User: I have a nanobody designed against a DUF5953 family protein from Archangiaceae.

Target: MTATSRSLSLVAYAPALTRDDGRPLTIVHGMERAFPGLHLGWMISEEGQRIPLQERDAFVSRERKDGGFPLLRNGDDRFRVTVTGWERPAGTSPGGQAQFEVHANLPLNVGGMAAADVLEAVGEGARAFWGHVDPGGRSTP

Starting nanobody: QVQLVESGGGLVQAGGSLRLSCAASGSINPKARMGWYRQAPGKQRELVAAIDHLGYANYADSVKGRFTLSRDNAKNTVYLQMNSLKPEDTAVYYCNVRGDNIYWGQGTQVTVSS

Folding the sequences together gives this model.
Amino acid sequence: MTATSRSLSLVAYAPALTRDDGRPLTIVHGMERAFPGLHLGWMISEEGQRIPLQERDAFVSRERKDGGFPLLRNGDDRFRVTVTGWERPAGTSPGGQAQFEVHANLPLNVGGMAAADVLEAVGEGARAFWGHVDPGGRSTP
Amino acid sequence: QVQLVESGGGLVQAGGSLRLSCAASGSINPKARMGWYRQAPGKQRELVAAIDHLGYANYADSVKGRFTLSRDNAKNTVYLQMNSLKPEDTAVYYCNVRGDNIYWGQGTQVTVSS
């Protein structure tokens, strides 16, 4: 059985992530500040499992995968919010320079003002120089 | 629920070619990245090639010029054309989709004999 849900997908493009970059944690904290009650305290493992993070801030600060950071989510399946990022190497990105792509997804039922605040926090935290917001997730055309 | 269906693996002589296919059944995030990883016995899984929703592909250095990744967005399918195969390309190849979730295929064996 497949349930159709409405969601927003943000893709933001920013300068490439460095090893000691603080932006992934800034993004996560910004999202949580923009939407009170949001806690991005879980990751989705390579095997697709939802894993609670005991030391979330330390984990986000330490872990780099594919030039980005792990796929994080909140604990609520009915109100699912995710964020992750990965590197675009030079020559494969819209500007020709190596870039950091941030992908955030949140449900449309979060309310328009809250959705805008969360997406703005992502862009600011990433120091994005451009991005776009589109229907995402399991939306229908 | 998304399932990734891989096909096209097999046994081939060095210098030969194979084409791998991966079709996503079900709805995936339209902005998801799709691609292929491989894992040889005793080695860590490594990225082979990935392609974004705009059609931009990137490749591991070891396969550049020999492998070509393409994407059919209407079918949610990616294809990996593998030419000039070498014994070191022998591995299980896994399809991957990453966006608001992570999905993996079950893997398809590619064996390149010398």

How does it sit on the target?

Reply: The structures here are computed, and every verdict on binding is a prediction from a modeled interface, not a measurement. Numbering runs sequentially along each chain, without an antibody scheme.

In the nanobody's CDR1, Asn29 hydrogen-bonds to target Ser9 and Asn105, and Lys31 pairs with target Asp134. In CDR2, Asp52 pairs with target Arg88. Binder Arg33 and Arg98 both reach target Asp66 and Trp86, while Ile102 in CDR3 rests against target Ile44 and Leu71.

User: The first step is M34W. Binder Met34, in CDR1, has no stable contact with the target. Would this edit be expected to raise or lower binding?

Reply: It is predicted to raise it, so it enters the parent sequence. Trp34 has no stable target contact either, although binder Tyr56 now leans on target Arg88. The larger side chain may adjust the loops indirectly, but its own contacts don't explain the gain.

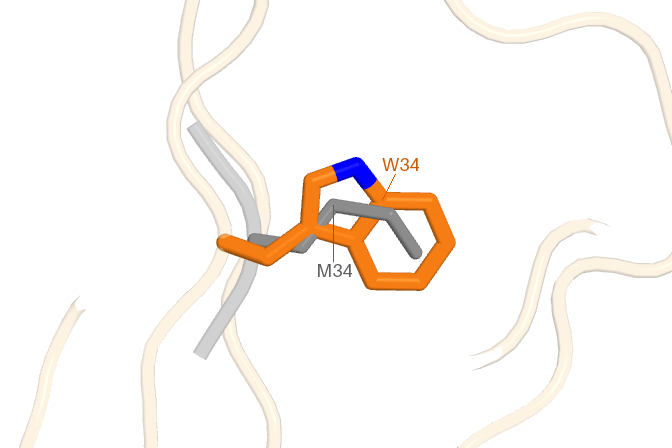
M34W is shown with the old side chain gray and the new one orange; target residues, blue in close-ups, are too distant to appear here. Here and below, any dashes link polar atoms that lie close in one sampled model; the description keeps to bonds found in a majority of the models.

User: Binder Asn29 hydrogen-bonds to the target's strand residues Ser9 and Asn105. Would I regret ordering N29S?

Reply: Probably; predicted binding gets much worse, and the parent sequence stays. Ser29 holds no lasting contact, and binder Tyr56 leaves target Arg88. Serine is presumably too short to bridge the amide's partners and offers nothing in exchange.

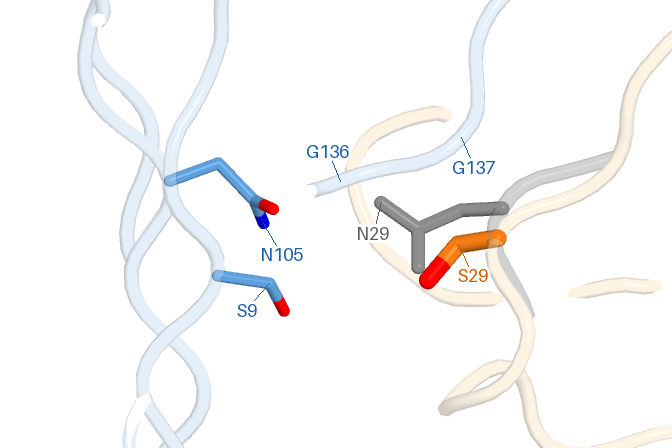
N29S is shown with target Ser9, Asn105, Gly136 and Gly137.

User: Tyr56 in CDR2 lies against target Arg88 and Pro94. Does Y56N improve modeled binding?

Reply: No, it is predicted to weaken binding greatly, so Tyr56 stays. The variant has no reliable placement on the target. A small amide plausibly cannot replace the broad surface that a ring offers to proline and arginine.

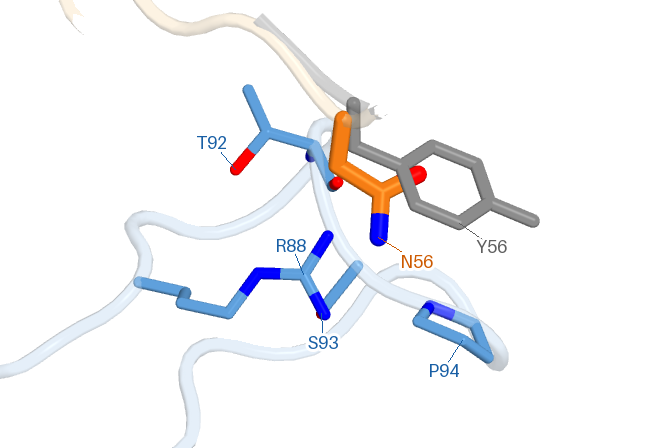
Y56N is laid onto the parent's pose beside target Arg88, Thr92, Ser93 and Pro94.

User: In CDR2, His53 hydrogen-bonds to target Tyr13, and Asn58 touches target Pro89 and Thr92. Should H53F/N58H be avoided?

Reply: No, it boosts predicted binding, and both edits join the parent sequence. Phe53 trades the hydrogen bond for packing against target Val11 and His132, His58 keeps the same partners, and binder Tyr56 eases off target Arg88. A nonpolar ring may suit that strand surface, though neither edit can take sole credit.

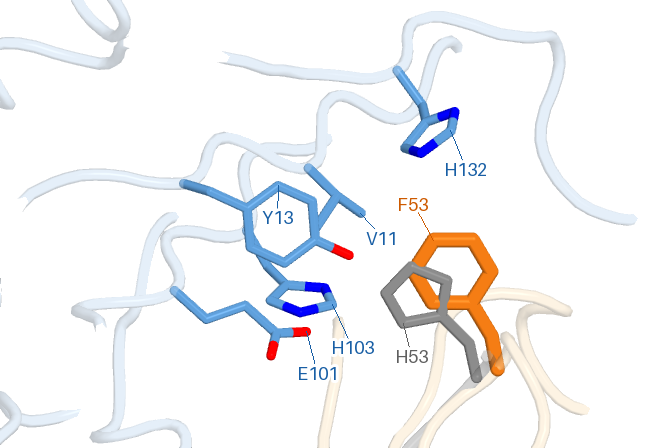
H53F is shown with target Val11, Tyr13, Glu101, His103 and His132.

User: With binder Phe53 now on target Val11 and His132, can you tell me whether F53I improves predicted affinity?

Reply: No, computed affinity drops sharply, and Phe53 is retained. Ile53 finds no steady partner, even though binder Arg98 gains a salt bridge to target Asp66. Hydrophobicity alone seems insufficient: the shorter, branched side chain probably lacks the ring's reach and flat face.

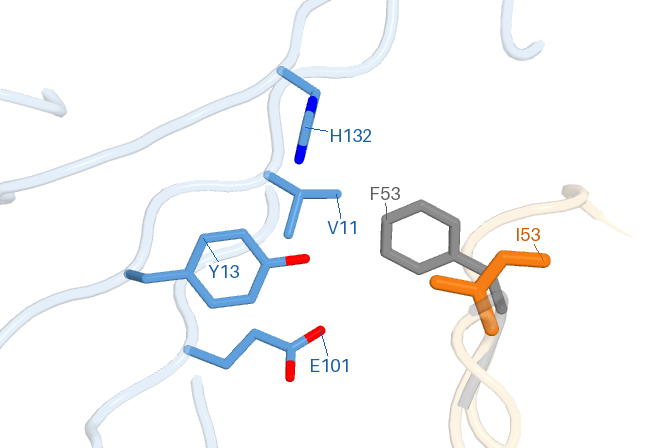
F53I is shown with target Val11, Tyr13, Glu101 and His132.

User: Binder Tyr56 now only grazes target Arg88 and Thr92. Relative to the parent sequence, would Y56F be predicted to raise or lower binding?

Reply: Neither; binding is expected to stay about level, so the edit isn't adopted. Phe56 brushes the same residues. Taken with Y56N, this suggests that the ring matters more than its hydroxyl.

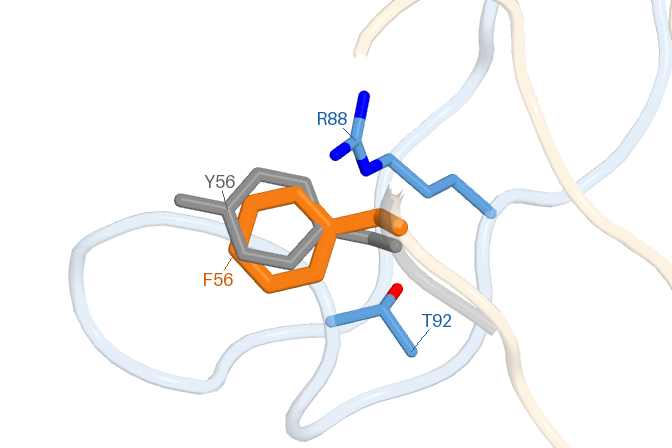
Y56F is shown with target Arg88 and Thr92.

User: Ile102 in CDR3 sits against target Leu71. Is I102P an order I'd regret?

Reply: Probably; modeled binding is far worse, so Ile102 remains. No dependable bound arrangement emerges. Proline restricts the backbone and removes its amide hydrogen, so it may distort CDR3 as well as sacrifice hydrophobic contact.

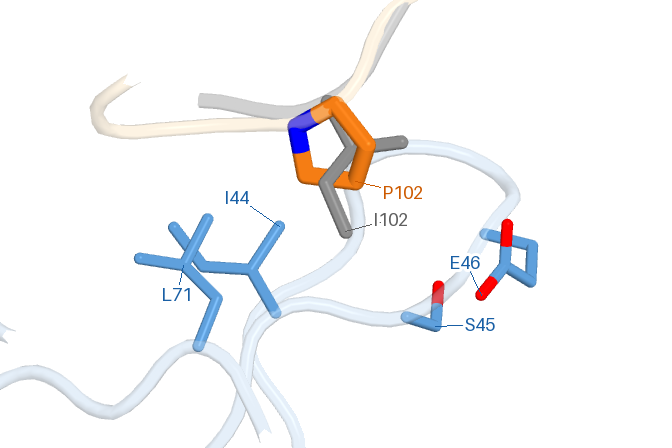
I102P is overlaid on the parent's pose near target Ile44, Ser45, Glu46 and Leu71.

User: Binder Asn29 still bonds to target Ser9 and Asn105. Does N29S improve computed binding in the current parent sequence?

Reply: No, predicted binding is worse here too, and the edit is set aside. Ser29 only skims target Arg138. Binder Ser27 gains a backbone hydrogen bond to that arginine, apparently too little to replace the lost bonds.

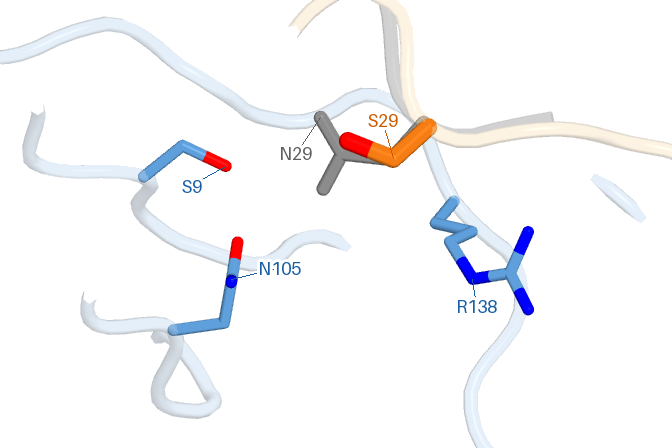
N29S is shown with target Ser9, Asn105 and Arg138.

User: Beside binder Asn29 and those same bonds, Pro30 rests on target Gly136. Should N29Y/P30T be avoided?

Reply: Not necessarily; it is predicted to be neutral, and the parent sequence stands. Tyr29 lies against target Asn105, while Thr30 hydrogen-bonds to the backbone of target Gly137 and touches Arg138 and Ser139. The backbones of binder Ser27 and Ile28 also bond to that loop, and Lys31 meets target His132.

These gains may offset losing Asn29's bonds, along with the contacts of binder His58 with target Thr92 and binder Arg98 with target Phe69.

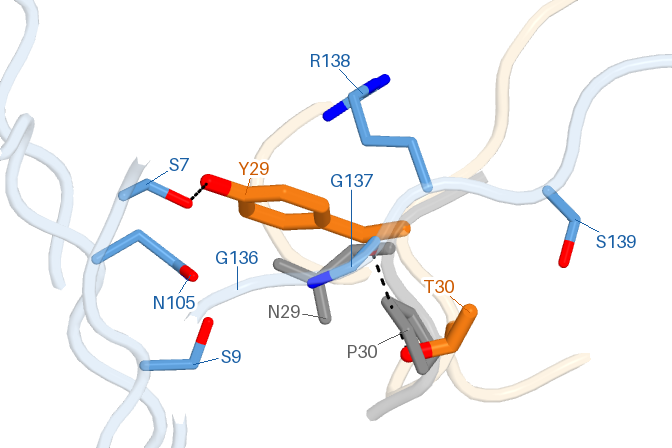
N29Y/P30T is shown with target Ser9, Asn105 and Gly136 through Ser139.

User: Binder Phe53 covers target Val11 and His132, and Tyr56 lightly touches target Arg88 and Thr92. Would F53K/Y56T improve predicted affinity?

Reply: No, expected affinity falls steeply, and neither edit is kept. The variant cannot be placed with confidence. Putting a charge by a nonpolar valine and removing the ring at 56 could both hurt, but their effects can't be separated.

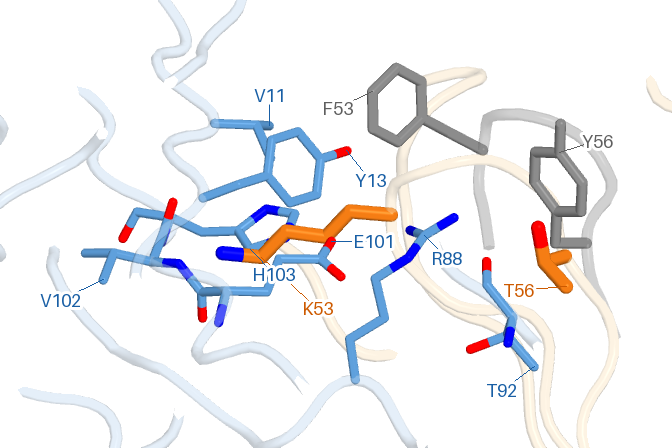
F53K/Y56T is laid onto the parent's pose near target Val11, Tyr13, Arg88, Thr92 and Glu101.

User: Binder Phe53 has those same partners, and His58 contacts target Pro89 and Thr92. Would F53M/H58I be expected to raise or lower binding?

Reply: It is predicted to lower it greatly, so the parent sequence holds. Met53 keeps only target His132, and Ile58 only target Pro89. Binder Lys31 picks up target His132 and Tyr56 picks up target Thr92, but the two replaced rings probably fit their surfaces better.

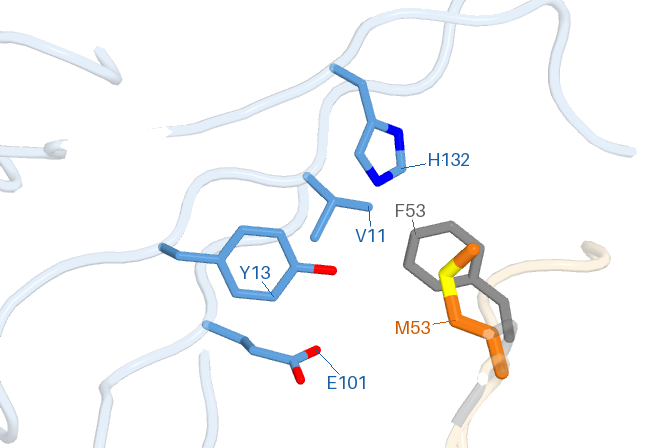
F53M is shown with target Val11, Tyr13, Glu101 and His132.

User: Lys31 in CDR1 touches target Val11 and forms a salt bridge with Asp134. Asp52 in CDR2 pairs with target Arg88, close to Glu101. Would I regret K31L/D52Y?

Reply: No, predicted binding improves, and both edits are carried forward. Leu31 nestles among target Ser9, Leu10, Val11, His132 and Asp134, while Tyr52 lies against target Trp86, Arg88 and Pro89. Binder Leu54 gains target Trp130 and Tyr56 gains target Thr92 and Ser93, though Arg98 loses hydrogen bonds to target Phe69 and Thr84.

Broader packing and relief of repulsion from target Glu101 plausibly outweigh the lost salt bridges. The credit belongs to the pair.

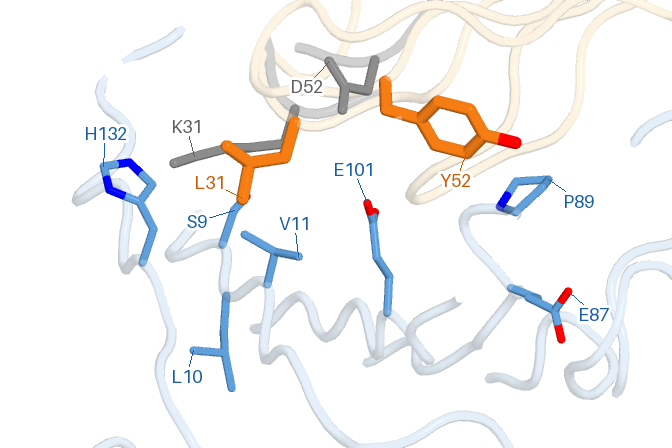
K31L/D52Y is shown with target Ser9, Leu10, Val11, Pro89, Glu101 and His132.

User: Binder Tyr52 now meets target Trp86, Arg88 and Pro89, while Asn101 in CDR3 just brushes target Ile44, Gly48, Leu71 and Arg80. Does Y52N/N101D improve predicted binding?

Reply: No, modeled binding is much weaker, and the pair is dropped. Asn52 hydrogen-bonds to target Tyr13, and Asp101 forms a salt bridge with target Arg80. However, the nanobody shifts, separating its Tyr56 from target Thr92 and Ser93 and its Arg98 from target Glu46. The new polar links seemingly cannot repay the lost packing.

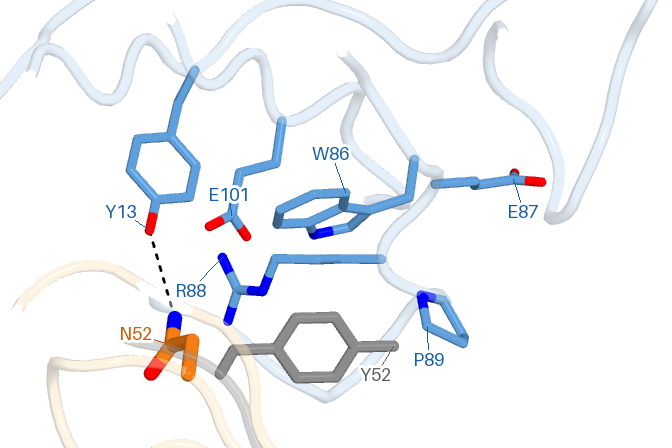
Y52N is shown with target Tyr13, Trp86, Arg88 and Pro89.

User: In CDR1, Ser27 grazes target Arg138 and Ser139, while Asn29 bonds to target Ser9 and Asn105 and leans on Arg138. Should S27Q/N29L be avoided?

Reply: Yes, computed binding drops a long way, so the parent sequence is unchanged. Gln27 rests on target Arg138 and Leu29 on target Gly137. Leucine is close to asparagine in size, but its side chain cannot hydrogen-bond, which is a likely contributor.

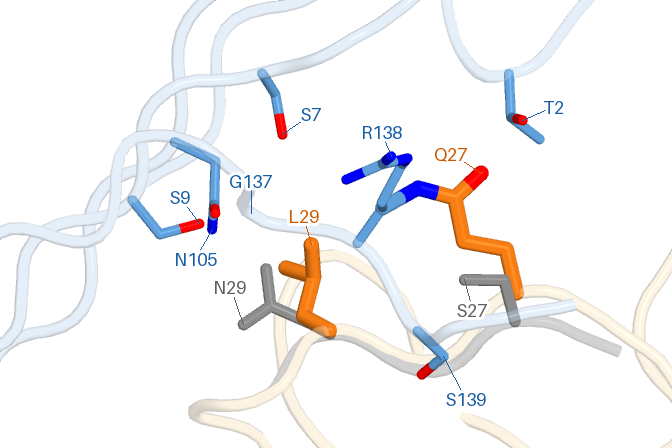
S27Q/N29L is shown with target Ser9, Asn105, Gly137, Arg138 and Ser139.

User: Binder Tyr52 still sits on target Trp86, Arg88 and Pro89. Asp100 in CDR3 makes a backbone hydrogen bond to target Arg80, touches Asn105 and pairs with Arg138. Can you tell me whether Y52F/D100T improves computed affinity?

Reply: No, predicted affinity drops heavily, and both residues stay. There is no trustworthy pose from which to read contacts. Losing the aspartate's charge, the tyrosine's hydroxyl or both could be responsible.

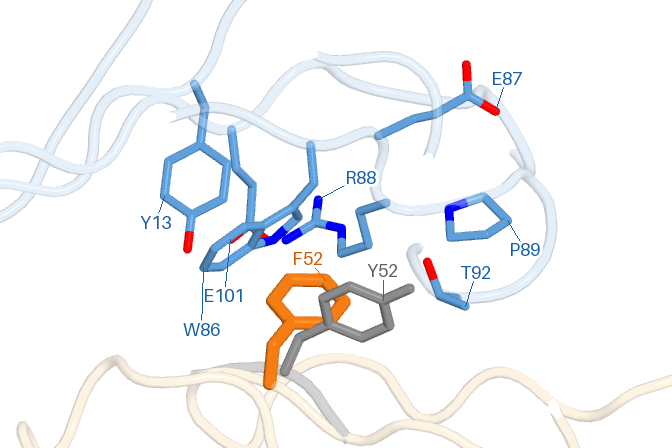
Y52F is overlaid on the parent's pose near target Tyr13, Trp86, Arg88, Pro89 and Glu101.

User: Binder Asn29 contacts target Ser9, Asn105 and Arg138, and Phe53 contacts target Val11 and His132. Would N29G/F53L be predicted to raise or lower binding?

Reply: It is expected to lower it greatly, so neither edit is taken. Gly29 has no persistent contact. Leu53 keeps target Val11 and adds a backbone hydrogen bond to Arg88, but misses His132. Binder Leu31 gains a backbone bond to target His103, yet Leu31, Leu54 and His58 lose target Leu10, Trp130 and Thr92, respectively. The smaller side chains may loosen both loops.

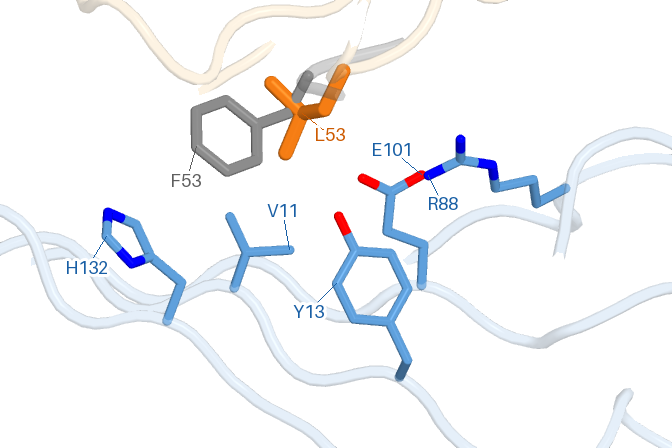
F53L is shown with target Val11, Tyr13, Arg88, Glu101 and His132.

User: Which design comes out best overall?

Reply: The one carrying K31L/M34W/D52Y/H53F/N58H. It has a confidently modeled interface and is predicted to bind far better than the start.

Its sequence: QVQLVESGGGLVQAGGSLRLSCAASGSINPLARWGWYRQAPGKQRELVAAIYFLGYAHYADSVKGRFTLSRDNAKNTVYLQMNSLKPEDTAVYYCNVRGDNIYWGQGTQVTVSS

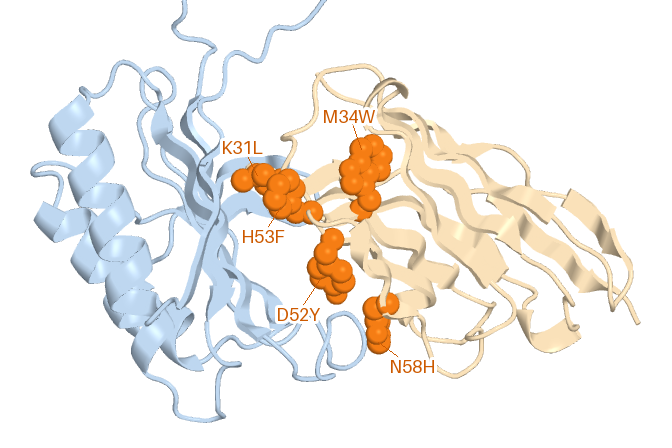
The final complex is shown with the target pale blue, the binder pale orange and the side chains changed from the start as orange spheres.

User: What does this target want from a binder?

Reply: The predictions favor broad packing across its strands and adjoining loops: binder Leu31 and Phe53 over target Val11 and His132, Tyr52 against target Trp86, Arg88 and Pro89, and an aromatic ring at 56, with His58, near target Thr92. Leu31, Tyr52 and His58 arrive in paired edits, so their individual worth is uncertain. Trp34 is favored without steady target contact.

Polar contacts complete the modeled interface. Binder Asn29 bonds to target Ser9 and Asn105, and binder Arg33, Arg98 and Asp100 pair with target Asp66, Glu46 and Arg138, respectively. Nearby, the binder's hydrophobic Ile102 covers target Ile44 and Leu71.

The predictions argue against nonaromatic replacements at binder positions 53 and 56, proline at 102, and giving up Asn29's hydrogen bonds without compensating contacts.